Side-chain substitutions in a minibinder against ribosomal protein mL38

The binder covered a largely hydrophobic face of a β-sheet in the large ribosomal subunit protein mL38, together with the neighbouring loops and a helix. It was a 64-residue minibinder that laid its first strand alongside a target strand and its helix across the sheet. All structures and binding outcomes here were computed, and none was backed by an affinity measurement.

Target sequence: MALPGMTAAQAPEVTYEADKGSIWTLLLTNLDGHLLEPDAEYIHWLVTNIPGNRVAEGQETCPYLPPFPARGSGFHRFAFLLFKQDKLIDFSGDTRPSPCYQLAQRTFHTFDFYKKHQEAMTPAGLAFFQCRWDDSVTHIFHRLLDMREPVFEFVRPPPYHPKQKRFPHRQPLRYLDRYRDSHEPTYGIY

Starting binder: MLIKKVTIVQVSEEDAAQFFEVLYKVKNNPDIDVIQETDGDFQIFHLRRKGSDEILSTLEFKAN

Modelled complex:
């Protein structure tokens, strides 16, 4: 069932200068956010064979998905990449379903993508931005991706503690260390 | 997250190698922020370590 007419986040208006008759590829990717593969990206938008600067008339090879930086994962770096094509290219190997709401389908490697098509297109532009979690991300995970929202706990640096005694208590802290005898040495911080 | 407008920083053919140098450095160094600024006809990308004033690289592209 399609999501008709709802106020889903719309793709941004993208501006660049283009000669008449020129052909372009526009890519939006998240460099930091892949939940499973540290070297992989999530592709958020891919529009190919764009006539001039009319992005809406291009082939939407990967449909737009708004940023979804997981809560507690910090700022994610997003890149818009613009390529100028020498000719029309067959992007059937890069096509994602429409709609594309399974994260595995958005696994992407920008360098492999360019390497595959490098004979027929040239890098022509960049824009970077960063974003972090906000309330809209929860809706994306629940409503669009239909999955539990990942939440990352903040890993604190080790606390500085004053000098510790070998046996700071005469009896073991039974609640915190129920598997230790009262005479067993406590190494490090109690 | 709502992104409304983006203006692409365009790169000349002679600067195409710098395009991938920027992307490669950013991708392989998660502790690096990208700061964009405009200086006349140039778009400037500063690669900076997060939480620091230390600039690690600066790359300039002529705006078309």

Each mutant was made from the running best, initially the starting binder, and compared with it. All substitutions were in the binder.

1. The first mutant combined V11K and F20R. Binder Val11 had touched target Ala124 and shared a backbone hydrogen bond with it, while binder Phe20 had rested against target Phe111, Tyr114 and Pro123. The mutant was predicted to bind more weakly and was set aside. Its position on the target was too uncertain to assign contacts. A charge in the aromatic pocket may have been costly, but either substitution could have been responsible.

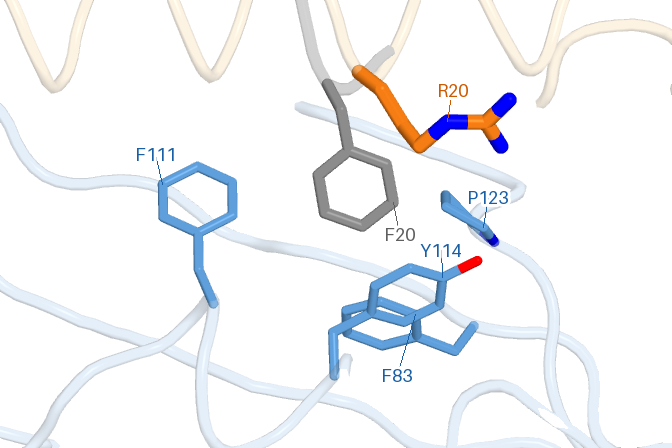
F20R beside target Phe83, Phe111, Tyr114 and Pro123, with the old side chain gray, the new one orange and target residues blue. Only one of the repeated predictions is pictured each time, with dashes for its possible hydrogen bonds; only those that persist from model to model count as bonds in the text.

2. I8A shortened a residue in the binder's first strand. Ile8 had lain among target Val14, Tyr16, Phe80, Leu82, Gly125 and Leu126, its backbone bonded to Thr15. Predicted affinity fell, and Ile8 stayed. Alanine touched only target Trp24, and the backbone bonds from this binder segment to target Thr15 and Leu126 were lost. The larger side chain probably anchored the strand in a hydrophobic hollow.

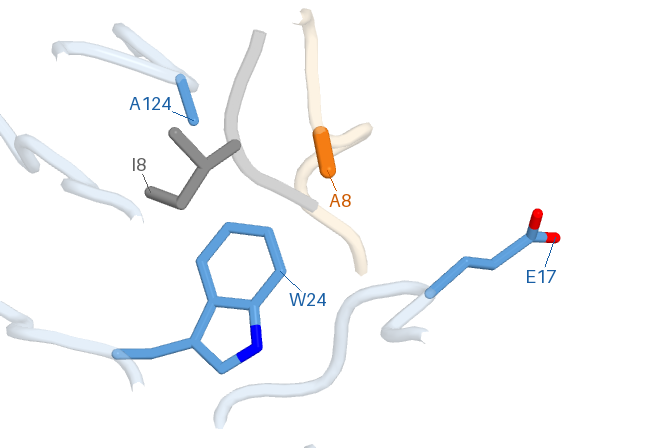
I8A near target Glu17, Trp24 and Ala124, with the old binder laid onto the new pose.

3. V11A was paired with K27R. Binder Val11 had met target Ala124, and binder Lys27 had formed a salt bridge with target Glu41, hydrogen-bonded to the Asp39 backbone and touched Phe111. Predicted binding was essentially unchanged, so neither was kept. Alanine retained the backbone bond to Ala124, and arginine preserved both of lysine's polar interactions, suggesting that either long, positive side chain could serve.

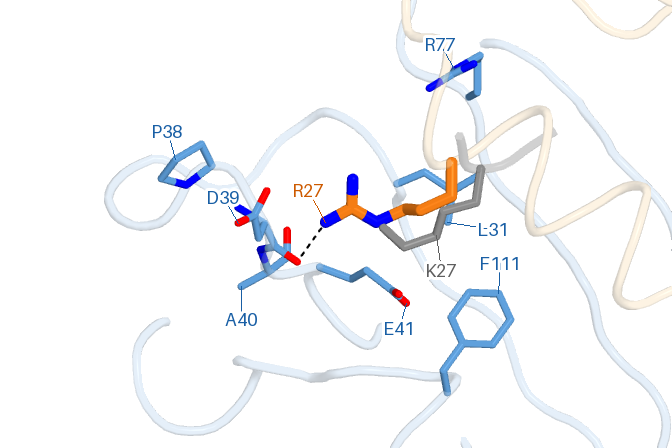
K27R with target Asp39, Glu41, Arg77 and Phe111.

4. T7K replaced a binder threonine that had only grazed target Thr15 and Ala127. The mutant was expected to bind about as well as the running best and was not adopted. Lysine stayed just as loosely associated with those residues, apparently finding no partner for its charge.

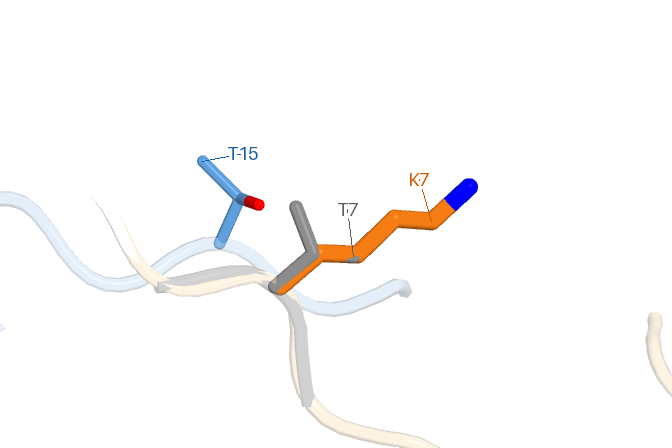
T7K next to target Thr15.

5. V11L came with F19M. Binder Val11 had adjoined target Ala124, and Phe19 in the binder helix had covered target Leu81, Phe83, Pro123, Gly125 and Leu126. Predicted affinity held steady, and the running best stood. Both new residues reproduced the old contacts, so a flexible hydrophobic chain seemed able to replace the ring.

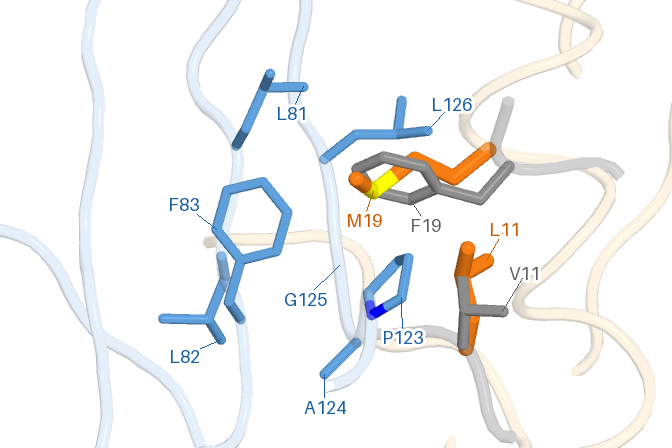
F19M and V11L with target Leu81, Phe83, Pro123, Ala124 and Leu126.

6. F19M was next combined with T7Q. Binder Phe19 had occupied the patch around target Leu81 and Leu126, while binder Thr7 had lain at the fringe of target Thr15. This mutant was predicted to bind more tightly and became the running best. Gln7 hydrogen-bonded to both the backbone and side chain of Thr15, and Met19 kept the ring's partners except Phe83. The new bonds were a plausible cause, since F19M had brought no gain alongside V11L, but T7Q was never tested alone.

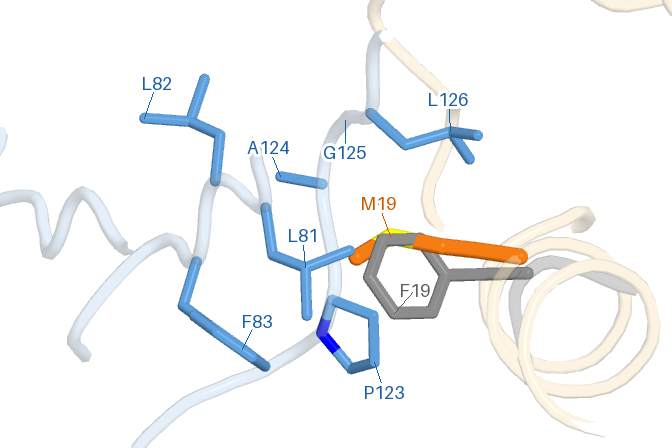
F19M with target Leu81, Phe83, Pro123, Gly125 and Leu126.

7. V22L lengthened a binder helix residue that had leaned on target Phe128. The substitution was predicted to stabilize the complex and was carried forward. Leucine touched the same ring and gained no new partner, so the contacts left the gain unexplained. A snugger fit or leucine's greater preference for helices might have contributed.

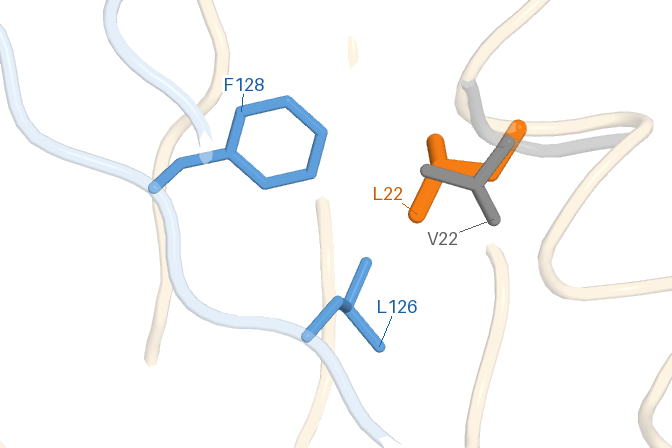
V22L beside target Leu126 and Phe128.

8. Y24F and K27N were made together. Binder Tyr24 had touched target Phe111, as had binder Lys27, which also bonded to target Asp39 and Glu41. The mutant was expected to be a much weaker binder and was discarded. Both new residues still met Phe111, but the short, neutral asparagine made neither the salt bridge nor the hydrogen bond. Those losses probably mattered, although removing the tyrosine hydroxyl could also have contributed.

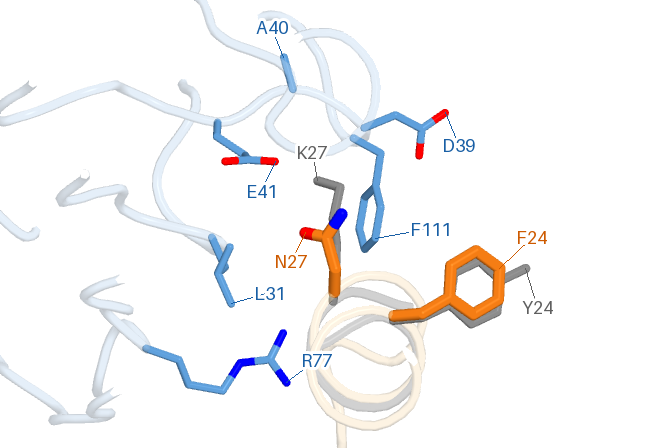
K27N and Y24F with target Asp39, Glu41 and Phe111.

9. V6M was joined by S12L. Binder Val6 had touched target Pro12 and Phe80 and paired through its backbone with target Glu13 and Thr15; binder Ser12 had no lasting target contact. Predicted affinity rose, and both entered the running best. Met6 kept the strand pairing and Phe80, gave up Pro12 and reached target Ala127 and Phe129, while Leu12 made no stable contact. The added reach may have helped, but the substitutions were not separated.

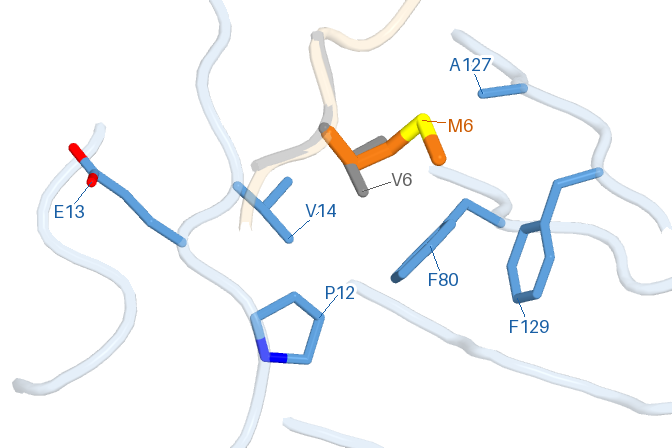
V6M with target Pro12, Glu13, Phe80, Ala127 and Phe129.

10. M1I and L23E altered the binder's tip and helix. Met1 had nestled against target Pro67, Pro69, Cys131, Trp133 and Asp134, and Leu23 had sat among target Leu31, Leu81, Phe111 and Phe128. The pair was predicted to weaken binding sharply and was dropped. Ile1 retained most of the old contacts. Glu23 kept only Leu81 and lay near the like charge of target Glu41, whose salt bridge to binder Lys27 disappeared. An acid in this hydrophobic site was the likelier cause, though it was not tested alone.

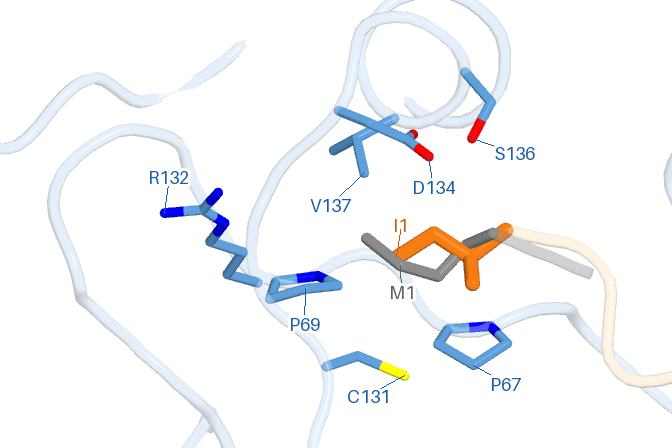
M1I with target Pro67, Pro69, Cys131, Asp134 and Val137.

11. I3V trimmed a binder loop residue that had rested between target Pro12 and Phe129. Predicted affinity hardly moved, and Ile3 remained. Valine reached both partners, suggesting that the extra carbon was dispensable, although binder Met1 lost its backbone hydrogen bond to target Ser136.

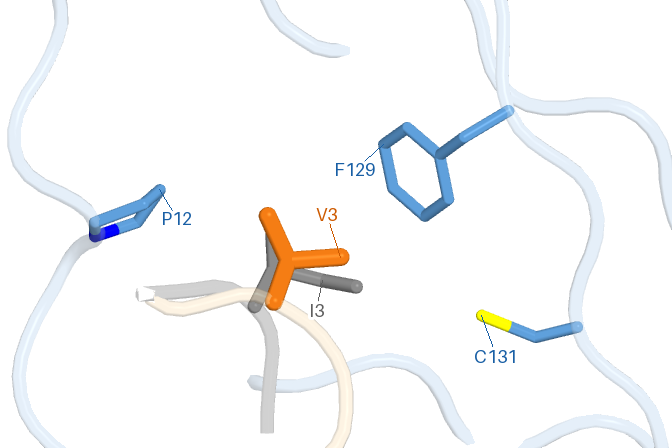
I3V with target Pro12, Phe129 and Cys131.

12. V9R was combined with F20M. Binder Val9 had shared a backbone hydrogen bond with target Leu126, and binder Phe20 had contacted target Phe83, Phe111, Tyr114 and Pro123. The mutant was expected to be a stronger binder and took over as the running best. Met20 exchanged Phe83 for Leu81 and kept the other partners, while binder Leu23 gained target Leu126. Arg9 merely skimmed the surface without the backbone bond, and binder Met6 lost target Ala127 and Phe129. Better packing of the helix may have outweighed these losses, but neither substitution could be credited individually.

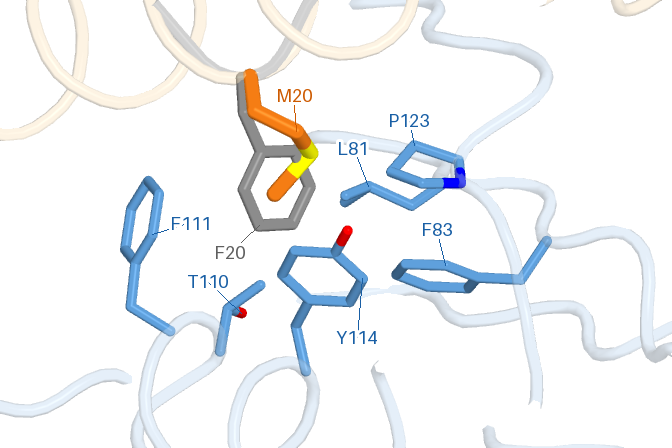
F20M with target Leu81, Phe83, Phe111, Tyr114 and Pro123.

13. The next mutant carried L22R and I32E. Binder Leu22 had by then settled against target Leu126, and the backbone of binder Ile32 had accepted a hydrogen bond from target Arg77. Predicted affinity fell steeply, and both were rejected. No reliable binding arrangement emerged. Arginine may have suited the hydrophobic surface poorly, or glutamate may have disturbed the binder's own fold.

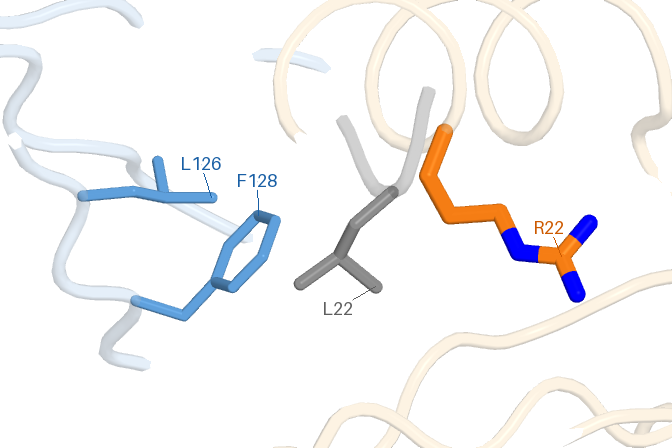
L22R near target Leu126 and Phe128.

14. M6K changed the binder methionine that had touched target Phe80 and paired with target Glu13 and Thr15. The mutant was predicted to bind comparably, and Met6 was retained. Lysine preserved all these contacts, presumably offering its hydrocarbon stem to Phe80. Position 6 therefore did not seem to require methionine in this design.

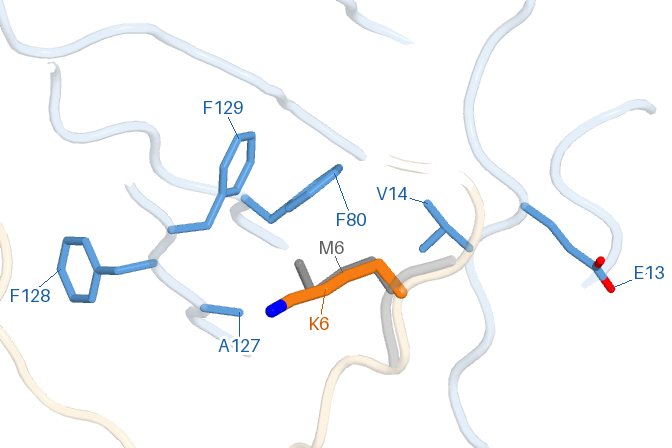
M6K with target Glu13, Val14, Phe80 and Phe129.

15. I8T accompanied K27S. Binder Ile8 had filled the space among target Val14, Phe80, Leu82 and Gly125, while binder Lys27 had engaged target Asp39, Glu41 and Phe111. The substitutions were predicted to destabilize the complex and were not kept. Thr8 held the backbone bond to target Thr15 but otherwise touched only Leu82, and Ser27 lost all of lysine's contacts. Both losses echoed earlier mutants, so either or both could have been responsible.

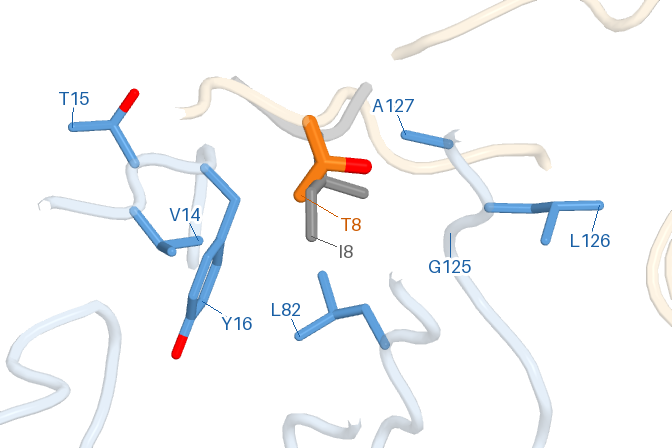
I8T with target Val14, Thr15, Leu82 and Gly125.

16. K4F was paired with E13Q. Binder Lys4 had shared a backbone hydrogen bond with target Glu13, and the binder's own Glu13 had only brushed target Thr122. Predicted binding stayed level, and neither was adopted. Phe4 kept the bond and reached target Leu3, Thr7, Pro12 and Phe129, while Gln13 remained peripheral. Binder Met1 lost its contact with target Cys131 and its bonds to Asp134 and Ser136, perhaps offsetting the new packing.

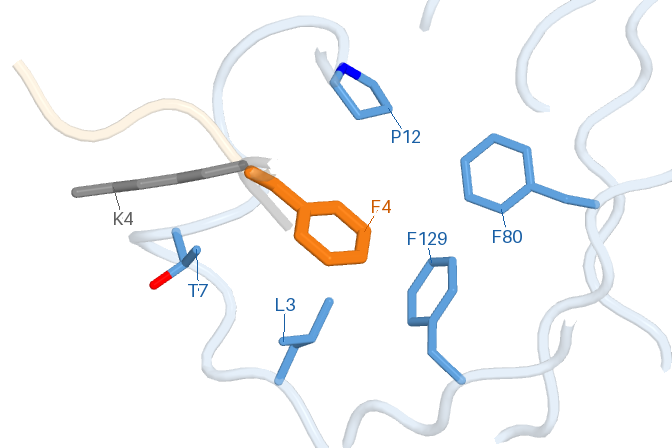
K4F with target Leu3, Thr7, Pro12 and Phe129.

The best design overall was mutant 12, which carried V6M, T7Q, V9R, S12L, F19M, F20M and V22L. It was predicted to bind far more tightly than the starting binder, with a confidently modelled interface.

Final binder: MLIKKMQIRQVLEEDAAQMMELLYKVKNNPDIDVIQETDGDFQIFHLRRKGSDEILSTLEFKAN

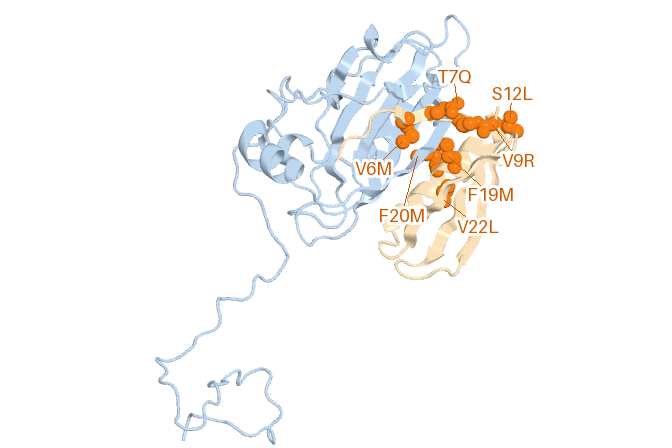
The final complex, with the target pale blue, the binder pale orange and side chains differing from the start as orange spheres.

The predictions favored a binder whose first strand paired with target Glu13 and Thr15 and placed a sizeable hydrophobic side chain, Ile8, against target Val14, Phe80 and Leu82. Along the binder helix, they favored methionine at positions 19 and 20 and leucine at 22 and 23, covering target Leu81, Phe111, Tyr114, Pro123, Leu126 and Phe128. Binder position 27 was best served by lysine or arginine, long enough to reach target Asp39 and Glu41. Glutamine at binder position 7 accompanied a predicted gain, while positions 3, 6 and 11 tolerated some variation.

The changes to avoid, on these predictions, were small residues at binder position 8, short neutral ones at 27, and charges at 20, 22 or 23, particularly an acid near target Glu41. Apart from I8A, these cautions rested on paired substitutions and so remained inferences.